# Tuning a minibinder against an AraC family regulator

The target was an AraC family transcriptional regulator from Glaesserella parasuis, or possibly a single domain of it. The binding site spanned an N-terminal helix, several strands and their connecting loops, mixing greasy side chains with acidic ones.

Target sequence: MHTLIQEMLGFLQKDEALELPEVGLTLYRCDTPIPQVSYLQEPAVCFILRGQKTVYWGENCLSYGDGQYMCYSVELPITSEVLGASENYPYVGIQMKLNAPPFYCN

The 78-residue starting binder met it with two helices, the loop between them and a short strand leading into a tail.

Starting sequence: DDDDDDDDDEKLKKLVKSVLRELRKIIKRKSFVAMPDPEFFKRLEEFLEGQIDEKLPIVEKLSAASAPKKPISPFSLN

In silico complex, binder last:
């Protein structure tokens, strides 16, 4: 965990994402707090290596972070926020896209 | 000649291998957040491990030129 966090911080610049579409991954480094934003979450798994995210859907609220993941198996309207991100403590996350049969078309 | 101080492709491949290895550990630790269905957790772990297994051979073909970097925006944090 810690070793990968440092590798990602060395590879990504401030407030930057690395898109890896061939493997369905996106790597995130966020140095700036992100207030509440609402969007339609597509099917994916969001892994948080460092930091914390709060997610709201319907009347539910859930915070998760350091070494945890949340799975979105269907499209879901959510509101999320990342309030603890800073230059001293960047948020480090990974999204893995879920597509039921994507590799059968290759 | 054999100067490899700027082989961005190999650095990228190494990074992605480390990512996939760590994601598998996270999934197996059952560090999943919030679902009320325990049977869903078991199927989810098996599905996600399969998704990771399918990516491993592709990593050897990655290129830094095909891995774009973009600024994060509030609407693309996913």
């Amino acid at each position: 965990m810690h070793t990968l966090i440092q590798e990602m911080l060395g590879f990504l610049q401030k407030d930057e994402a690395l898109e890896l579409p061939e493997v369905g991954l996106t790597l995130y480094r966020c140095d700036t707090p992100i207030p509440q934003v609402s969007y339609l979450q597509e099917p994916a798994v969001c892994f948080i290596l460092r930091g914390q995210k709060t997610v709201y859907w319907g009347e539910n609220c859930l915070s998760y972070g350091d070494g945890q993941y949340m799975c979105y198996s269907v499209e879901l309207p959510i509101t999320s926020e990342v309030l603890g991100a800073s230059e001293n403590y960047p948020y480090v996350g990974i999204q893995m896209k879920l597509n039921a049969p994507p590799f059968y078309c290759n | 000649d054999d100067d490899d101080d700027d082989d961005d492709d190999e650095k990228l491949k190494k990074l992605v291998k480390s990512v996939l290895r760590e994601l598998r550990k996270i999934i197996k630790r059952k560090s999943f957040v919030a679902m009320p269905d325990p049977e869903f957790f078991k199927r989810l772990e098996e599905f996600l491990e399969g998704q990771i297994d399918e990516k491993l051979p592709i990593v050897e073909k990655l290129s830094a030129a095909s891995a774009p970097k973009k600024p994060i925006s509030p609407f693309s944090l996913n």

All structures here were computed, and all outcomes are predictions drawn from them, not measurements. Each step mutated the binder and was compared with the working design, the best one up to that point.

## Step 1: L15H/N78L

The L15H/N78L change seemed to hurt predicted binding. In the first helix, binder L15 had rested against target E7, F11 and L27. The binder now adopted another pose, with H15 beside target M96 and K97, and its last residue lost a hydrogen bond to target Q95. A polar ring may suit leucine's largely greasy niche poorly.

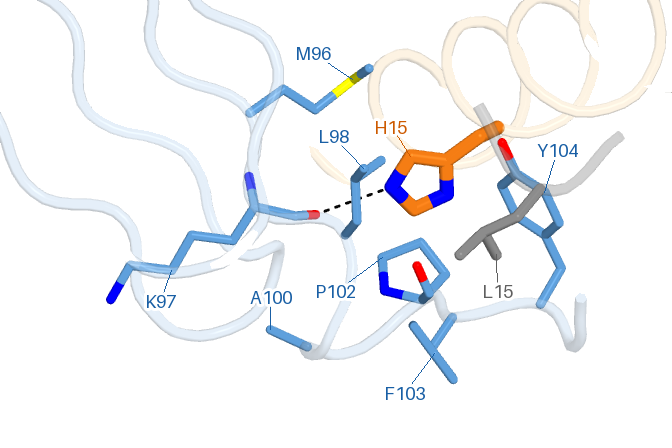
L15H near target M96, K97 and L98, with the old binder laid onto the new pose (old side chain gray, new one orange, target residues blue). Only one of the repeated predictions is pictured each time, with dashes for its possible hydrogen bonds; the text follows the consensus of the predictions, so the two can differ.

## Step 2: K61Y/K70Y

For K61Y/K70Y, the computed outcome was a less stable complex. On the binder's strand, K70 had formed a salt bridge with target E19. Tyrosine kept the backbone hydrogen bond to target A17 but had no charge to offer, a plausible cost. Binder position 61 had hardly engaged the target to begin with.

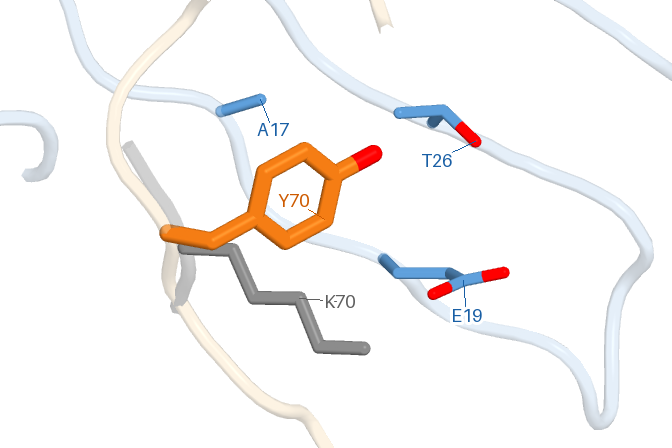
K70Y beside target A17, E19 and T26.

## Step 3: L20P/L44Y

L20P/L44Y probably left the binder holding on less tightly in the model. Binder L44 had touched target C71, whereas tyrosine only grazed target Y69. Proline tends to disrupt helices, which may explain why binder L12, V16 and V19 lost contacts along the first helix.

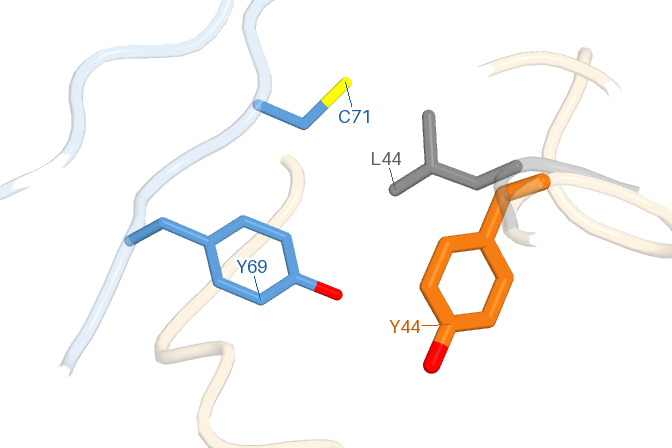
L44Y near target Y69 and C71.

## Step 4: E22T/K69R

Carrying E22T/K69R, the modelled complex appeared more stable than the working design. On the binder's strand, arginine kept lysine's hydrogen bond to the backbone of target F11 and added a salt bridge to target E16. In the first helix, T22 stayed against target L4 but gave up a hydrogen bond to target M1. The new charge pair is an attractive explanation, though neither mutation was tested alone. Both were carried forward.

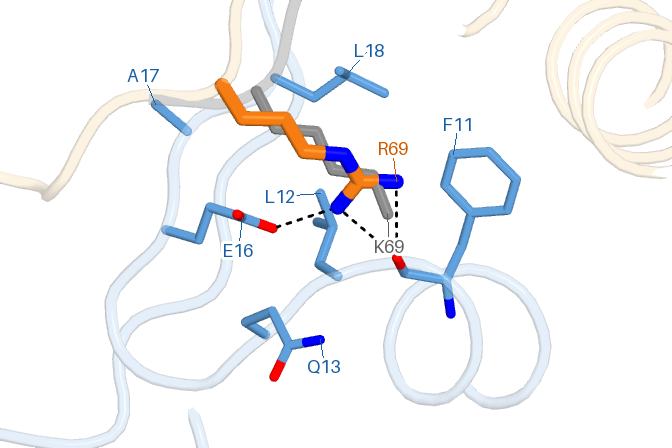
K69R among target F11, E16 and L18.

## Step 5: L12M/F32R/I72E

L12M/F32R/I72E was likely a large setback, with no reliable binding arrangement predicted. Binder L12 had lain against target F11 and L20, F32 against target Y69, and I72 against a patch including target D15, E16 and Y28. Two hydrophobic residues became charged, and glutamate at 72 may have been repelled by the acidic pair.

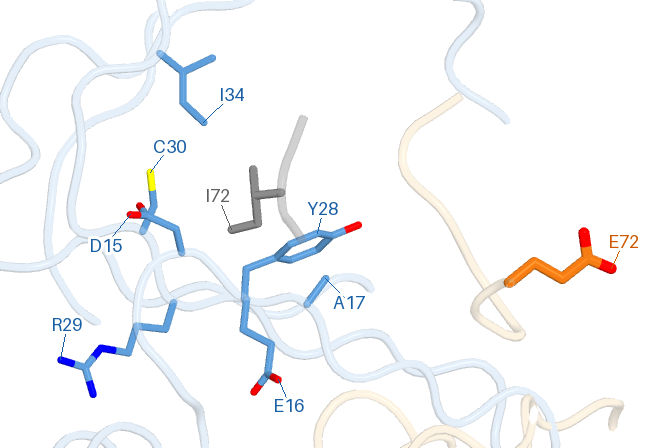
I72E near target D15, E16 and Y28, with the variant laid onto the earlier design's pose.

## Step 6: L48F/E54V/P74G

All told, the L48F/E54V/P74G variant was predicted to bind more weakly. In the binder's second helix, L48 had met target V45, while the bulkier phenylalanine met target M96 instead. Glycine removed the tail's contact with target V37 and may have loosened it. Binder position 54 made no lasting contact either way.

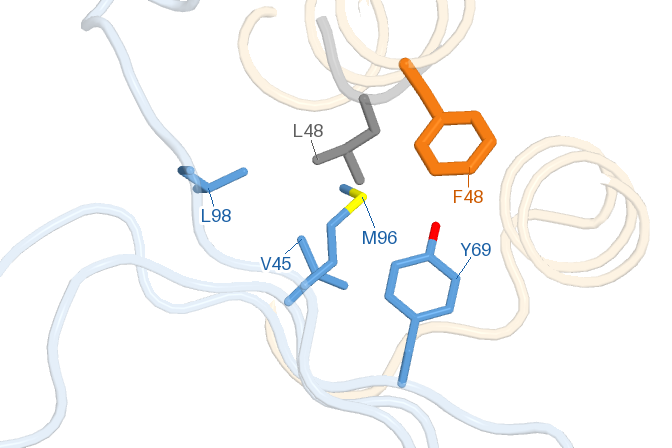
L48F among target V45, Y69, M96 and L98.

## Step 7: Q51H/I72A

The Q51H/I72A change seemed to hurt in the prediction. Binder H51 gained a hydrogen bond to the backbone of target K97 and settled against target M96 and L98. However, alanine at 72 no longer reached target A17, Y28 or C30, and that lost coverage may have outweighed the gain.

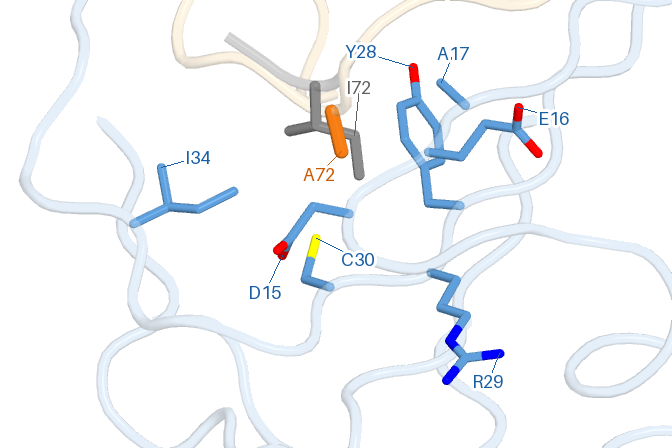
I72A beside target D15, E16, Y28 and C30.

## Step 8: I52Y/E54D/R69M

With I52Y/E54D/R69M, the predicted outcome was a destabilized complex. Methionine still lay against target F11 and E16, but could make neither arginine's hydrogen bond nor its salt bridge, suggesting that filling the space was not enough. Binder Y52 and D54 made no consistent contacts.

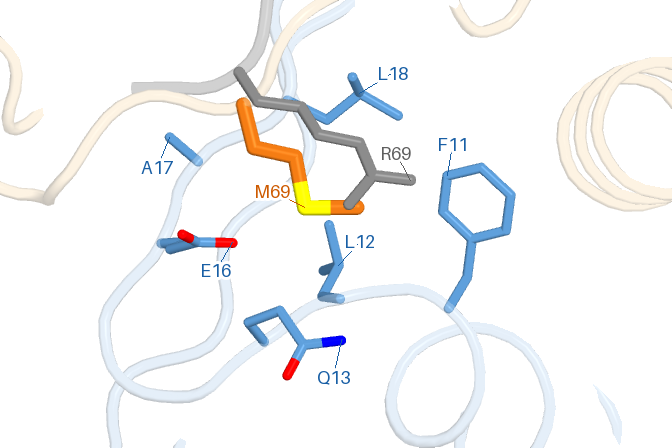
R69M among target F11, L12, E16 and L18.

## Step 9: S31G/F47H/I72F

S31G/F47H/I72F probably loosened the binder's predicted grip. Glycine in the central loop lost a backbone hydrogen bond to target Y69, and histidine only skimmed target L98, where F47 had made a hydrophobic contact. Binder F72 covered much the same patch as isoleucine, adding target I34, so the cost may lie with the other two mutations.

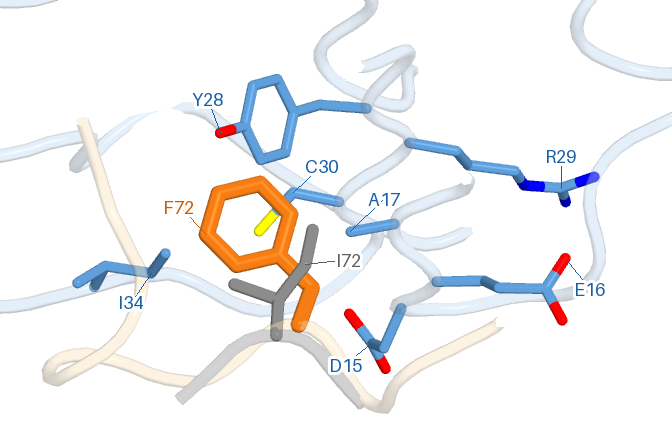
I72F against target D15, Y28, C30 and I34.

## Step 10: I26Q/F40H/R69Y

Carrying I26Q/F40H/R69Y, the computed complex appeared less stable than the working design. Like methionine before it, tyrosine at binder position 69 forfeited the polar links to target F11 and E16. Binder Q26 traded contact with target Y69 for a hydrogen bond to target G67, bringing a polar group into greasy surroundings. Binder H40 hardly reached the target.

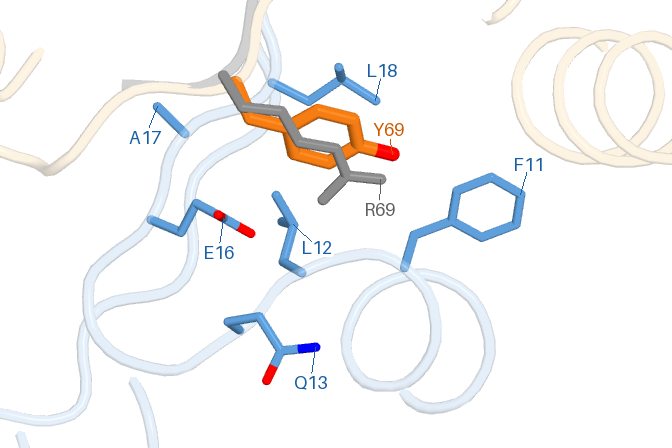
R69Y beside target L12, E16 and L18.

## Step 11: L12D/F41L/K55M

L12D/F41L/K55M was likely a major setback for predicted binding. Aspartate withdrew from target F11 and L20, a hydrophobic pair ill suited to a charge. Binder M55 still touched target V23 and M96 but lacked lysine's hydrogen bond to the V23 backbone. Binder position 41 remained marginal, so the other two are the likelier causes.

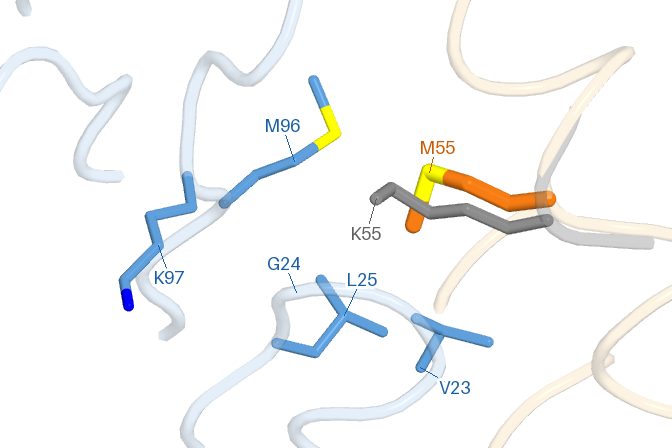
K55M among target V23, L25 and M96.

## Step 12: L15Y/V33L

Overall, L15Y/V33L was predicted to bind far more weakly. The pose changed, taking binder Y15 to target M96, K97, L98 and F103. In the central loop, V33 had nestled against target L62, Y64 and Q68 and paired with the backbone of target Y69; leucine kept none of this. Either larger side chain may have upset the fit.

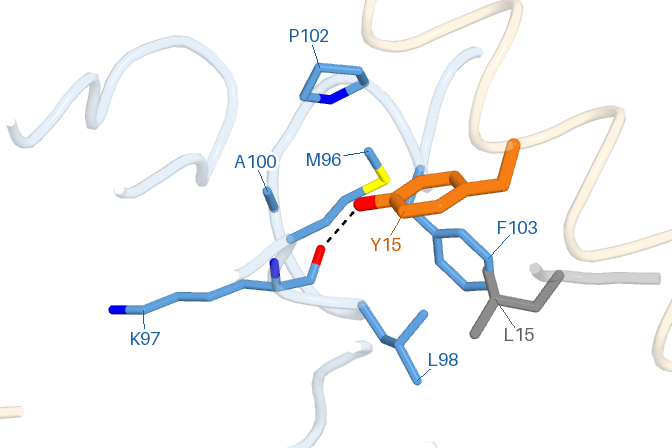
L15Y near target M96, K97, L98 and F103, with the old binder laid onto the new pose.

## Step 13: T22L/Q51K

The T22L/Q51K change seemed to hurt modelled binding badly. Binder L22 reached target M1 and L49 as well as L4, while K51 stayed peripheral. Elsewhere, binder S18 lost its hydrogen bond to target E7, and binder L15 and F47 lost hydrophobic contacts. A local gain may have come at the price of shifted helices.

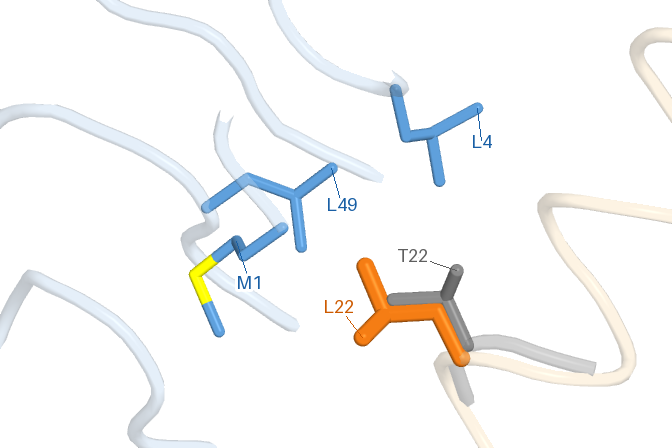
T22L against target M1, L4 and L49.

## Step 14: L20F/I58L/L62K

For L20F/I58L/L62K, the predicted result was a less stable complex. Binder F20 gained contact with target V23 and L25, and binder K62 formed a salt bridge with target E22. Yet L58 pulled away from the target's E22–V23 loop, and binder K55 lost its hydrogen bond there. Those losses may have mattered more.

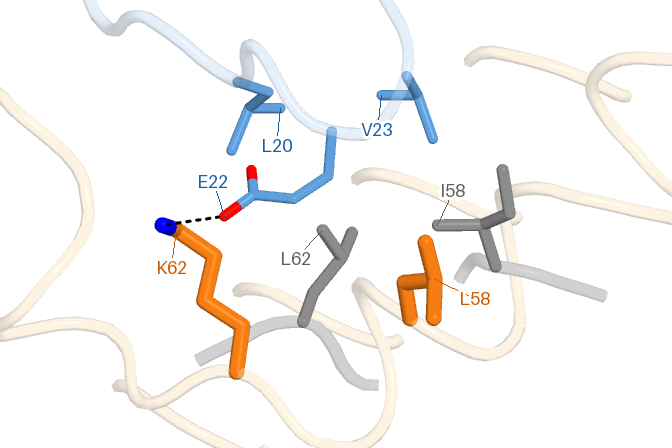
L62K and I58L beside target L20, E22 and V23.

## Step 15: K11A/L48N

K11A/L48N probably left the binder less tightly bound in the model. Binder position 11 only brushed target F11, before and after. At 48, leucine's contact with target V45 gave way to glancing ones, and a polar amide seems a poor match for this mostly hydrophobic pocket.

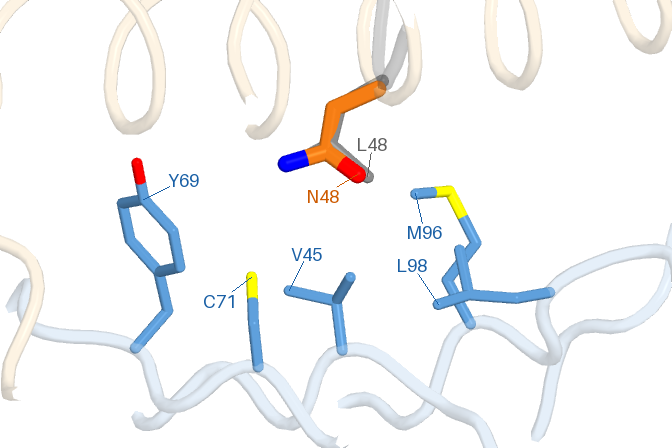
L48N among target V45, Y69, C71, M96 and L98.

## Step 16: L15Y/S31A/I58T

Carrying L15Y/S31A/I58T, the predicted complex appeared far less stable than the working design. This time binder Y15 kept leucine's partners, target E7, M8, F11 and L27, and A31 kept the backbone bond to target Y69. Binder T58 slackened against target E22 and V23, and binder R69 stopped resting on target F11. These modest changes do not readily explain so large a drop.

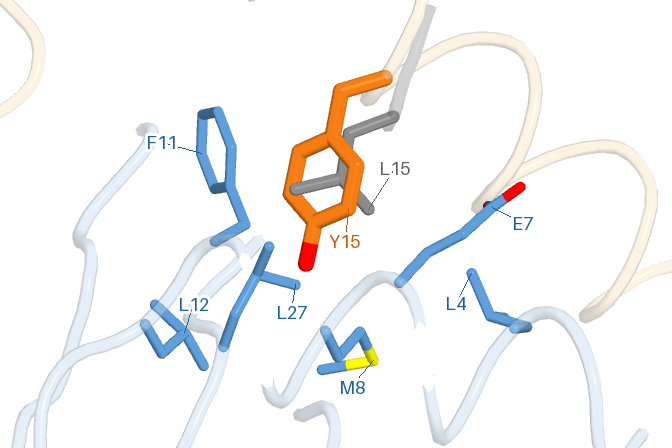
L15Y against target E7, M8, F11 and L27.

## Step 17: F41P/P68K/K70R

F41P/P68K/K70R was likely an improvement in predicted binding. Binder R70 kept the salt bridge to target E19 and added contact with target A17, while K68 preserved backbone pairing with E19. Binder P41 met target P102, and the central loop gained a backbone bond from A34 to target C71 and contacts from P36 to target W57 and M70. Binder L44 and P74 lost their contacts.

Proline may have steadied that loop, but similar contacts appeared in weaker variants, and no single mutation can take the credit. All three were kept.

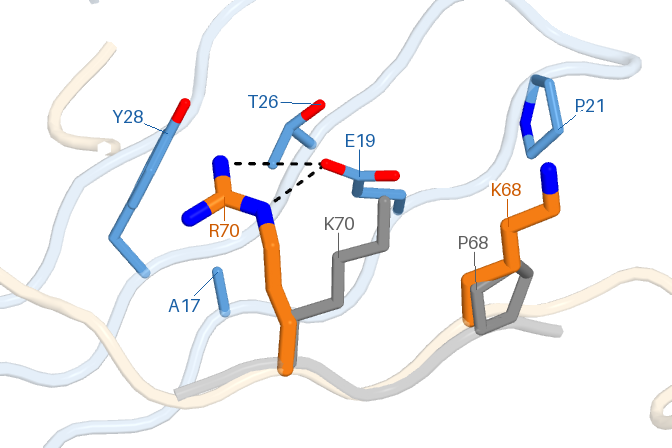
K70R and P68K beside target A17, E19 and P21.

## The resulting design

The best design combined E22T/F41P/P68K/K69R/K70R. It was predicted to bind far better than the start, with a confidently modelled interface.

Final sequence: DDDDDDDDDEKLKKLVKSVLRTLRKIIKRKSFVAMPDPEFPKRLEEFLEGQIDEKLPIVEKLSAASAKRRPISPFSLN

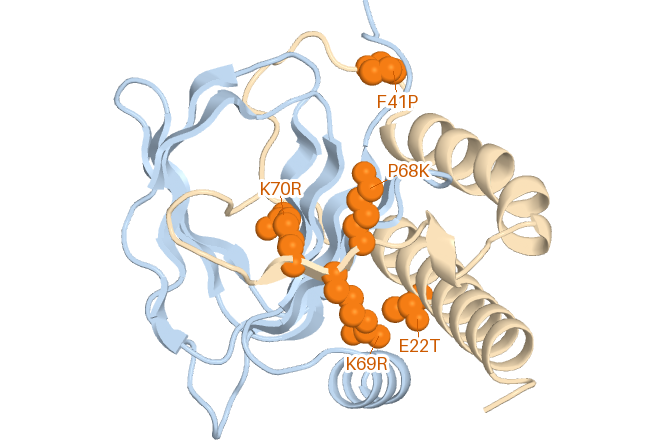
The whole final complex, with the target pale blue, the binder pale orange and side chains that differ from the start as orange spheres.

## What this target wants

Because mutations came in groups, these preferences are inferences. The predictions favor a hydrophobic face on the binder's first helix: L12 and L15 around target F11, and V19, L23 and I26 over target L4, I94 and F47. On the second helix, they favor F47 against target L98, leucine at 48 against target V45, and K55 and I58 at the target's E22–V23 loop.

They also favor backbone pairing, from binder positions 31, 33 and 34 to target Y69 and C71, and from 68, 70 and 72 to target E19, A17 and D15. Along that acidic stretch, the preferred side chains were arginines at binder 69 and 70, facing target E16 and E19, followed by a sizeable hydrophobic residue at 72.

The predictions argue against removing those positive charges, putting polar or charged groups at binder 12, 15, 32, 48 or 72, enlarging 15 or 48, and placing proline inside the first helix. New contacts were no guarantee of better predicted binding when established ones gave way.